Tuning a nanobody against the helical face of an LprI domain protein

The surface covered by this nanobody was a stretch of helices on a lysozyme inhibitor LprI N-terminal domain-containing protein from Erwiniaceae. It mixed leucine, methionine, alanine and aromatic side chains with glutamines, an asparagine and several charged residues.

Target sequence: MDPKIVKKEADTDMTQQSVKANLQQEMLDRCEKELDALKTVSPENYRSRMTAFSELMAAANQYATIRNEMDERTTSTVDALYQYRTSRICAGISWILLKALSENGEGHR

Starting nanobody: QLQLVESGGGLVQAGGSMRLSCAASRNISSLSMGWHRQAPGKQRELVAKILLRITDYADSVKGRFTISRDNTKNTVYLQMNSLKVEDTAVYYCAAFSLVGFETYWGQGTQVTVSS

Predicted structure:
Amino acid sequence: MDPKIVKKEADTDMTQQSVKANLQQEMLDRCEKELDALKTVSPENYRSRMTAFSELMAAANQYATIRNEMDERTTSTVDALYQYRTSRICAGISWILLKALSENGEGHR
Amino acid sequence: QLQLVESGGGLVQAGGSMRLSCAASRNISSLSMGWHRQAPGKQRELVAKILLRITDYADSVKGRFTISRDNTKNTVYLQMNSLKVEDTAVYYCAAFSLVGFETYWGQGTQVTVSS
Repeated sequence: MDPKIVKKEADTDMTQQSVKANLQQEMLDRCEKELDALKTVSPENYRSRMTAFSELMAAANQYATIRNEMDERTTSTVDALYQYRTSRICAGISWILLKALSENGEGHR
Repeated sequence: QLQLVESGGGLVQAGGSMRLSCAASRNISSLSMGWHRQAPGKQRELVAKILLRITDYADSVKGRFTISRDNTKNTVYLQMNSLKVEDTAVYYCAAFSLVGFETYWGQGTQVTVSS
């Protein structure tokens, strides 16, 4: 195996992991800002979505405490389920914010 | 990769006040941030945590301690008032991230409350 080829493949893998982590972090950062904006625009939706996001974080934190004791097939599946749930909650927050801002421009609070 | 550095600890007389700071190496707005403490011979215990605008406190510190954060400075604070000798411990900053399900810890800062 050519050492330069092996090193390049390892560098590429680290870069792909960094891109994935950055994209996930950017989605979460945007999600938090959009949720905070709901407080002003739609307080009822803010409270329900803040609760949903907090419950997801609490469940994920609890999972994390036992994650190292589970086998890799199980953790791979559960990780993916939490990533999916996070994306769904954040997409829902974005949609609710967009809808509320659209209605605010056409009418009353 | 998240680095947490605590500061602000030291010696204080009972009844006094002290403010701890935890500087993070990156944005913390989407993280669950918290303070834990460990007194000699005891297990590490949660003192306060903050996620978004939701705060939660251990019963033993409610009304005396306040957690807050400044996302523009990537910093979390613990304001400790009406300190008691029982508050003597090493205080640790902690962060939990959904990315990778990782918990990050600072190295701790000593708080000593003298009577």

Residues are numbered sequentially along each chain, without an antibody numbering scheme. All structures and binding effects described here came from a computational model, and none was measured in a lab.

At the start, the binder's CDR1 lay against target Gln25, Leu28, Asp29 and Glu32, while CDR2 reached target Asp36 and the stretch from Met50 to Met57. CDR3 spanned several helices, with binder Phe101 among target Ala60, Tyr63, Arg67, Asp79 and Tyr82. Each round edited the best design so far, called the parent, and was judged against it.

1. Asn27Lys + Arg53Trp + Val99Asn gave a predicted loss, and the parent was kept. Binder Asn27 had grazed target Asp29, whereas lysine sat near the like charge of target Lys33. Tryptophan at 53 gave up a salt bridge to target Asp36 for glancing contact with Tyr46 and Met50. Asparagine at 99 stayed against target Gln24 and replaced packing against Ala21 with a hydrogen bond to its backbone. The charge changes may have outweighed new contacts elsewhere, but no edit was isolated.

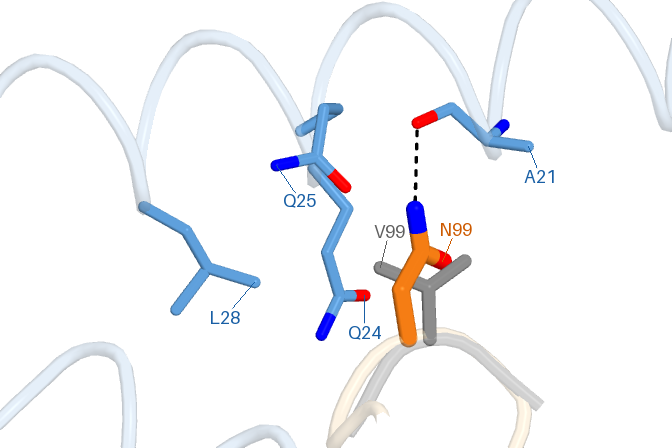
Val99Asn, with the old side chain in gray, the new one in orange, and target Ala21, Gln24, Gln25 and Leu28 in blue. Dashes in these pictures mark polar contacts in a single prediction; a bond that most other predictions lack is treated as absent in the text.

2. Val99Ile sharply reduced predicted binding and was not kept. The longer CDR3 side chain lay against target Gln24 and Gln25 instead of Ala21 and Gln24. Binder Leu98 also lost target Leu28, and binder Leu51 lost target Ser54, suggesting that this parent could not fit the extra carbon without disturbing other packing.

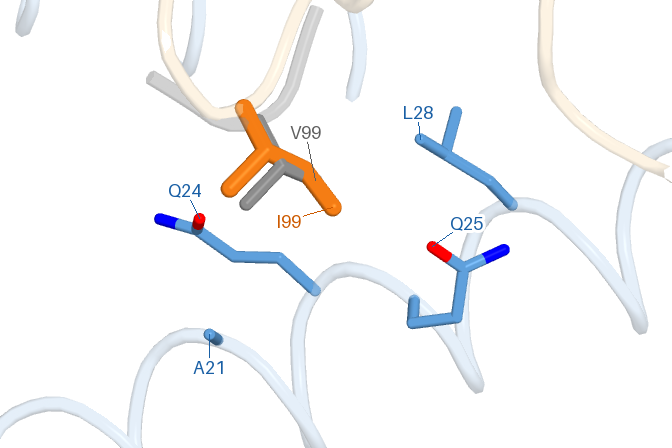
Val99Ile beside target Ala21, Gln24, Gln25 and Leu28.

3. With Met33Val + Ile54Ser + Phe96Leu, predicted binding was essentially unchanged, so the parent stayed. Binder position 33 had no consistent target contact in either form, and serine at 54 let go of target Met50. Phe96 had covered target Ala60, Asn61 and Ala64, of which leucine kept only Ala64. New hydrogen bonds from binder Ser29 to target Glu32 and from binder Ser32 to target Asn61 may have offset the lost packing.

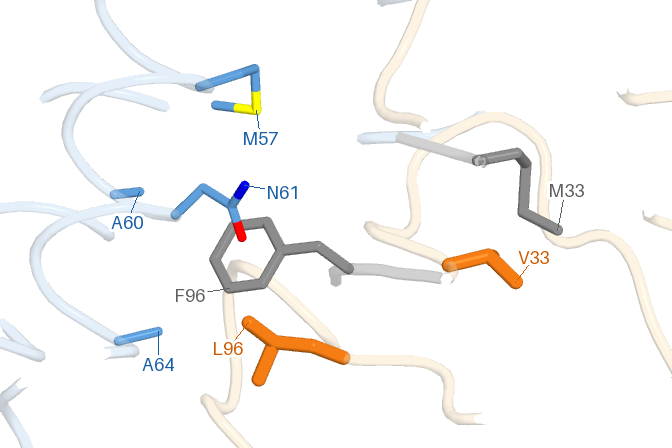
Phe96Leu and Met33Val, shown with target Met57, Ala60, Asn61 and Ala64.

4. Ser29Arg + Ser32Ile + Phe96Trp made the design far less likely to bind, by the model, and was discarded. Arginine at 29 left target Glu32 for a salt bridge with Asp29, and isoleucine at 32 leaned on target Met57, which serine had only brushed. Tryptophan at 96 kept target Ala60 and Ala64 but lost Asn61. Three larger side chains may have crowded this face, although the contacts alone did not explain so large a drop.

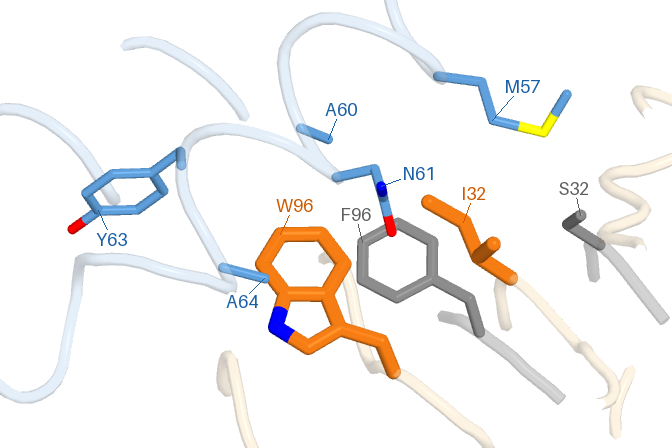
Phe96Trp and Ser32Ile with target Met57, Ala60, Asn61, Tyr63 and Ala64.

5. Ile54Ser + Phe96Leu + Val99Ile improved predicted binding and became the parent. The binder shifted on the target. Its Ile99 kept target Gln24 and reached Gln83, adding both packing and a backbone hydrogen bond there. As in round 3, binder Ser54 released target Met50, Leu96 kept only target Ala64, and binder Ser29 and Ser32 bonded to target Glu32 and Asn61, respectively. The salt bridge from binder Arg53 to target Asp36 disappeared. Val99Ile had been harmful alone and the other two edits had been part of a neutral set, so the benefit apparently depended on the combination. Perhaps the smaller side chains allowed a position that suited isoleucine.

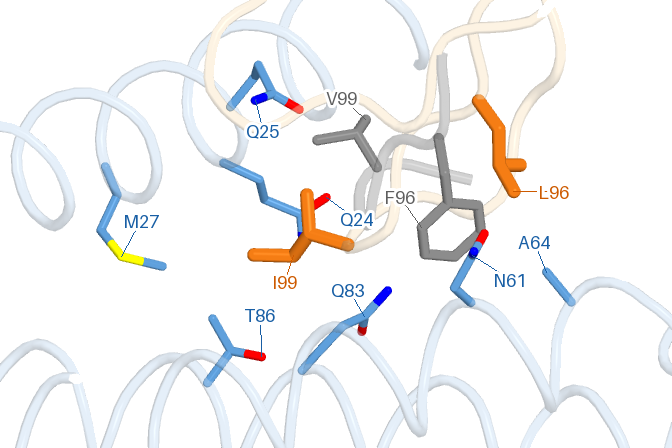
Val99Ile and Phe96Leu among target residues including Gln24, Asn61, Ala64, Gln83 and Thr86.

6. Ser29Asn had a neutral predicted effect and was not carried forward. Asparagine preserved this CDR1 position's hydrogen bond to target Glu32 and added some packing against the same residue, which seemingly counted for little.

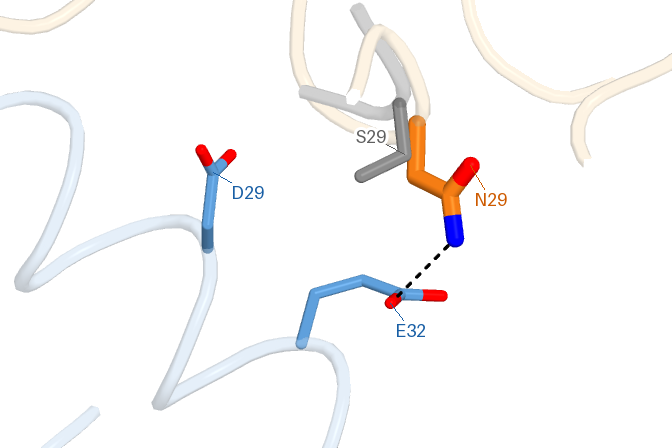
Ser29Asn next to target Asp29 and Glu32.

7. Leu51Ile left predicted affinity about where it was, and the parent stood. Both isomers rested against target Met57 and Asn61, so this CDR2 position appeared to tolerate either branching pattern. A backbone hydrogen bond between binder Ser30 and target Glu32 was lost at no evident cost.

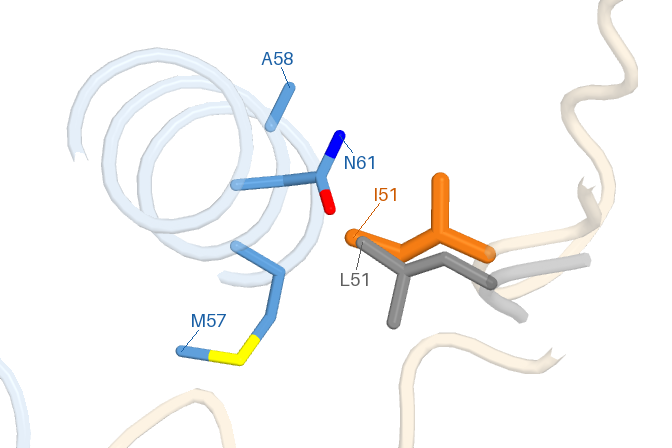
Leu51Ile with target Met57, Ala58 and Asn61.

8. Leu31Tyr brought a predicted gain and was adopted. Leucine had only skimmed target Gln25, while tyrosine settled against it, plausibly because a flat ring offers a glutamine more surface. Elsewhere, binder Arg26 gained a salt bridge to target Asp29 and binder Leu52 lost target Met57, so the benefit may have involved more of CDR1 than the ring itself.

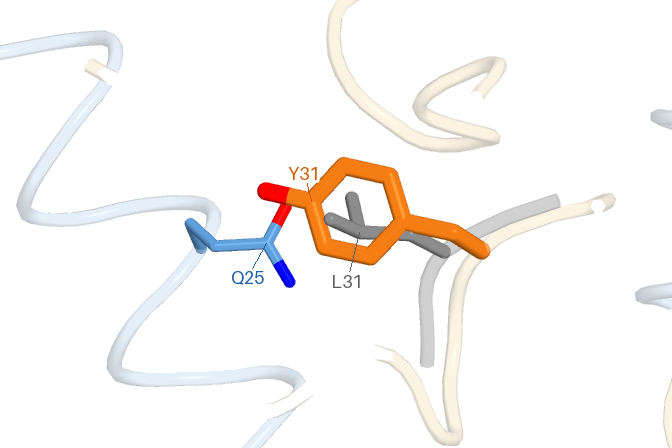
Leu31Tyr alongside target Gln25.

9. For Ile99Leu the predicted effect was negative, so isoleucine stayed. Leucine touched the same target residues, Gln24, Leu28, Gln83 and Thr86, and kept the backbone hydrogen bond to Gln83. The differences lay elsewhere: despite some new packing, binder Arg26 lost its salt bridge to target Asp29, Ser30 its backbone bond to target Glu32, and Leu98 its contact with target Ala60. Side-chain shape at 99 may therefore have influenced how the other loop residues were seated.

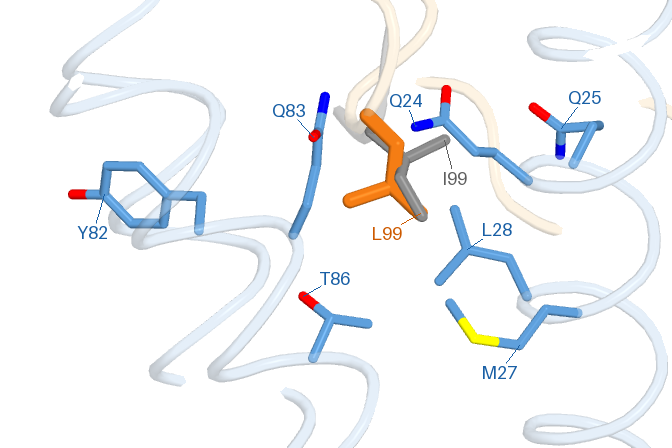
Ile99Leu amid target residues including Gln24, Leu28, Gln83 and Thr86.

10. Leu51Ile + Leu96Thr + Phe101Ile produced a large predicted loss and was dropped. The model could not place the binder reliably, leaving no new contacts to interpret. Leu51Ile had been tolerated earlier, which pointed toward the CDR3 edits. Threonine put a hydroxyl where leucine had met target Ala64, and isoleucine removed the ring that had lain among target Ala60, Tyr63, Arg67, Asp79 and Tyr82. Either or both could have been responsible.

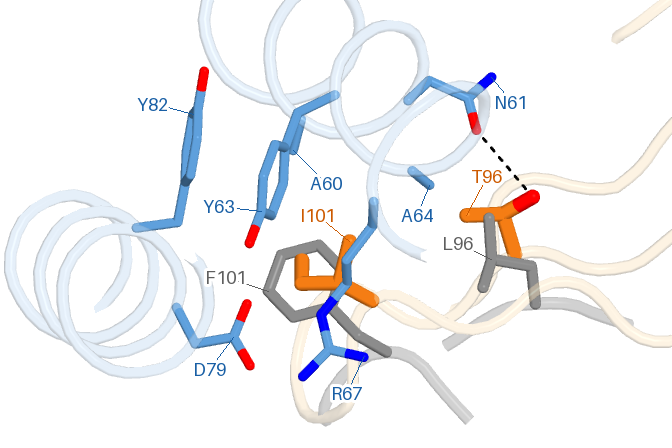
Phe101Ile and Leu96Thr with target residues including Ala60, Tyr63, Ala64, Arg67 and Tyr82.

11. After Asn27Ser + Ser32Thr + Phe101Val, predicted affinity was much lower, and the parent was retained. Again the model found no trustworthy arrangement. In the parent, binder Asn27 had made only marginal contact, Ser32 had hydrogen-bonded to target Asn61, and Phe101 had packed broadly. Loss of that ring was common to this round and the previous one, making it the likeliest cause, though it was never tested alone.

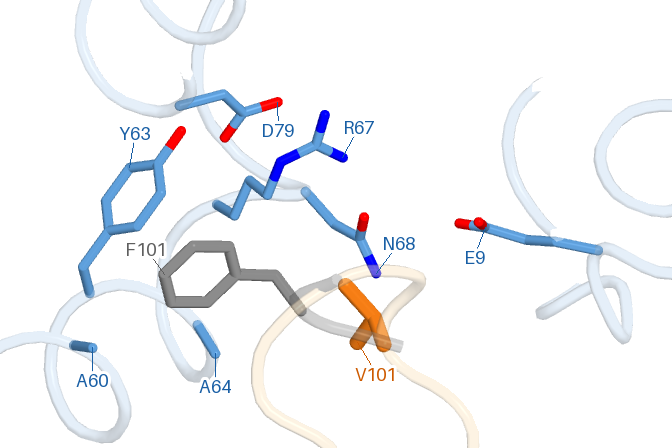
Phe101Val with target residues including Ala60, Tyr63, Arg67 and Asp79.

12. Lys49Arg + Leu52Ile + Ser97Asp greatly reduced predicted binding and was set aside. The variant's placement was too uncertain to read. Beforehand, binder Lys49 had lightly touched target Asn61 and Thr65, Leu52 had rested on target Ser54, and Ser97 had just reached target Gln25. Aspartate might have put a charge where it was costly to bury, but the contacts did not identify a culprit.

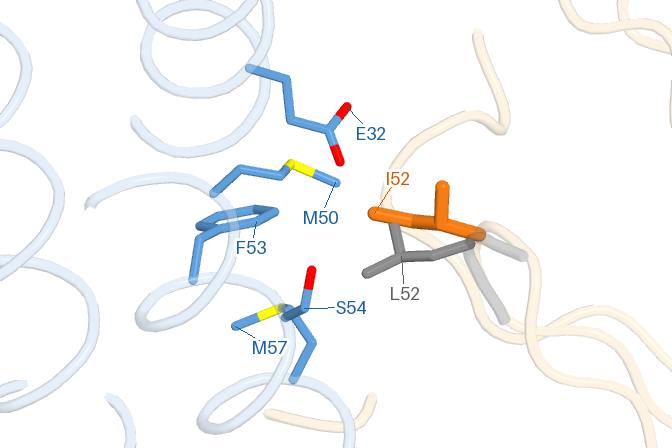
Leu52Ile, with the variant laid onto the parent's pose, near target Glu32, Met50, Phe53, Ser54 and Met57.

13. Ser30Thr had a positive predicted effect and joined the parent. Threonine kept serine's hydrogen bond to target Gln25 and its packing against Leu28 and Glu32, while gaining a hydrogen bond to Asp29 and losing the backbone bond to Glu32. Binder Asn27 also bonded to target Asp29, although Ser29 lost its bond to target Glu32 and Ile99 some packing against target Gln83. The added methyl group may have steadied CDR1 against the helix.

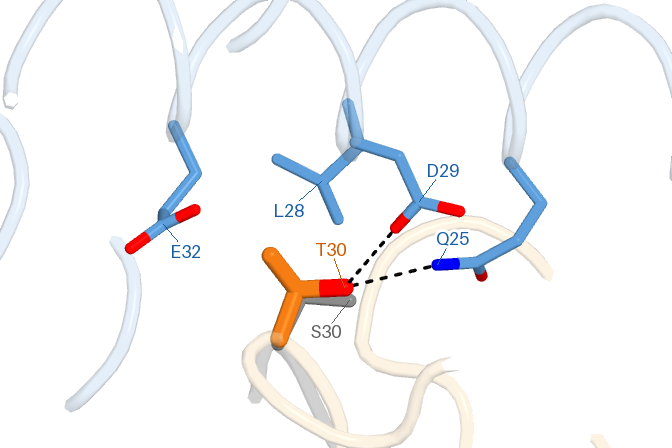
Ser30Thr facing target Gln25, Leu28, Asp29 and Glu32.

14. Tyr31Lys made no real difference to predicted binding, and tyrosine was kept. Lysine scarcely reached target Gln25, but binder Ser29 recovered its hydrogen bond to target Glu32 and Ile99 its packing against target Gln83. Those contacts may have compensated, and in this parent a ring at 31 appeared dispensable.

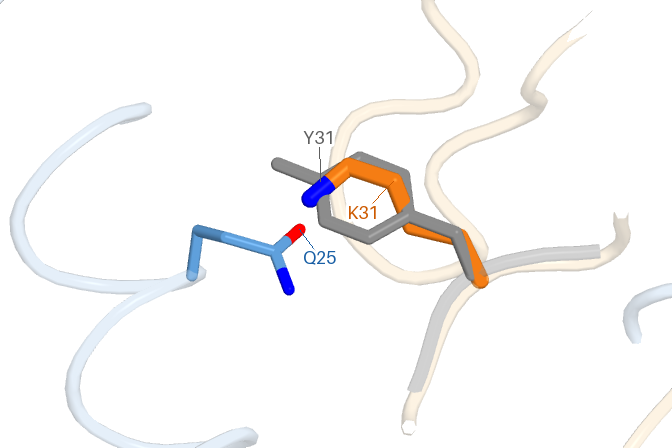
Tyr31Lys beside target Gln25.

15. Thr30Val was about as likely to bind as the parent, by the model, and was not adopted. Valine gave up the hydrogen bonds to target Gln25 and Asp29 and instead nestled against Leu28, Asp29, Glu32 and Phe53. Since valine matched threonine and threonine had beaten serine, a beta-branched shape probably mattered more here than the hydroxyl.

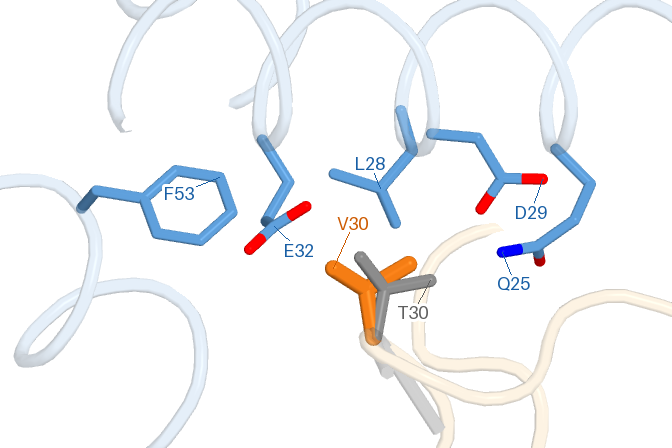
Thr30Val with target Gln25, Leu28, Asp29, Glu32 and Phe53.

16. Ser29Pro + Tyr31Leu + Leu51His lowered predicted affinity, leaving the parent in place. The binder shifted, and proline at 29 met target Met50 where serine had grazed Glu32. Leucine at 31 lost target Gln25, while histidine at 51 kept target Met57 and Asn61. CDR1 formed some new contacts, but binder Asn27 lost its bond to target Asp29, and Thr30 its hold on target Gln25 and Leu28. That rearrangement was a plausible cause, though no single edit could be blamed.

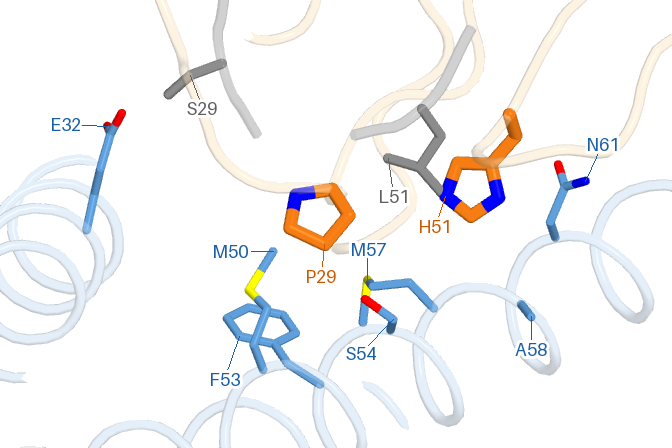
Leu51His and Ser29Pro with target residues including Glu32, Met50, Met57 and Asn61.

The best design came from round 13 and carried Ser30Thr + Leu31Tyr + Ile54Ser + Phe96Leu + Val99Ile. Its predicted binding was greatly improved over the start, and its interface was modelled with confidence.

Final nanobody: QLQLVESGGGLVQAGGSMRLSCAASRNISTYSMGWHRQAPGKQRELVAKILLRSTDYADSVKGRFTISRDNTKNTVYLQMNSLKVEDTAVYYCAALSLIGFETYWGQGTQVTVSS

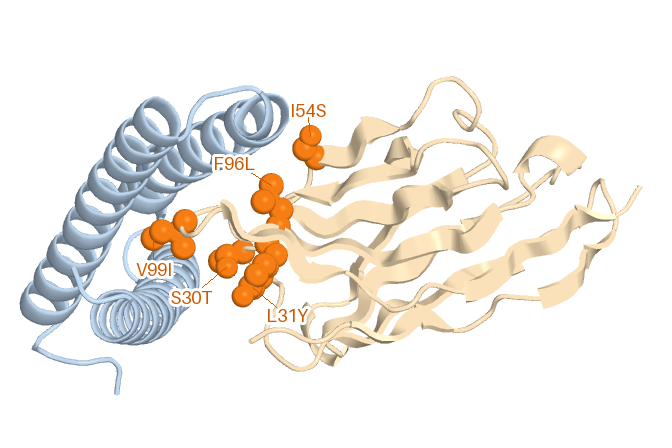
The whole final complex, with the target in pale blue, the binder in pale orange, and side chains that differ from the start as orange spheres.

For this target, the predictions favored a largely hydrophobic CDR3. Binder Phe101 lay by target Tyr63, Arg67 and Tyr82, Leu98 covered target Met57, Ala60 and Asn61, and Leu96 met target Ala64. At binder position 99, facing target Gln24, Leu28, Gln83 and Thr86, isoleucine was preferred to leucine, but it helped only in the company of Leu96 and Ser54.

In CDR1, they favored threonine or valine at 30 against target Leu28 and Glu32, with tyrosine or lysine acceptable at 31. Hydrogen bonds from binder Asn27, Ser32 and Ser97 reached target Asp29, Asn61 and Gln25, respectively. CDR2 supplied aliphatic packing, with leucine or isoleucine at 51 on target Met57 and Asn61, and Leu52 on target Phe53 and Ser54.

The predictions disfavored combinations that replaced Phe101 with a smaller aliphatic residue, enlarged positions 29, 32 and 96 together, introduced Lys27 or Asp97, or pulled CDR1 away from target Gln25. Each of those warnings came from grouped edits, so the share of any one substitution remained uncertain.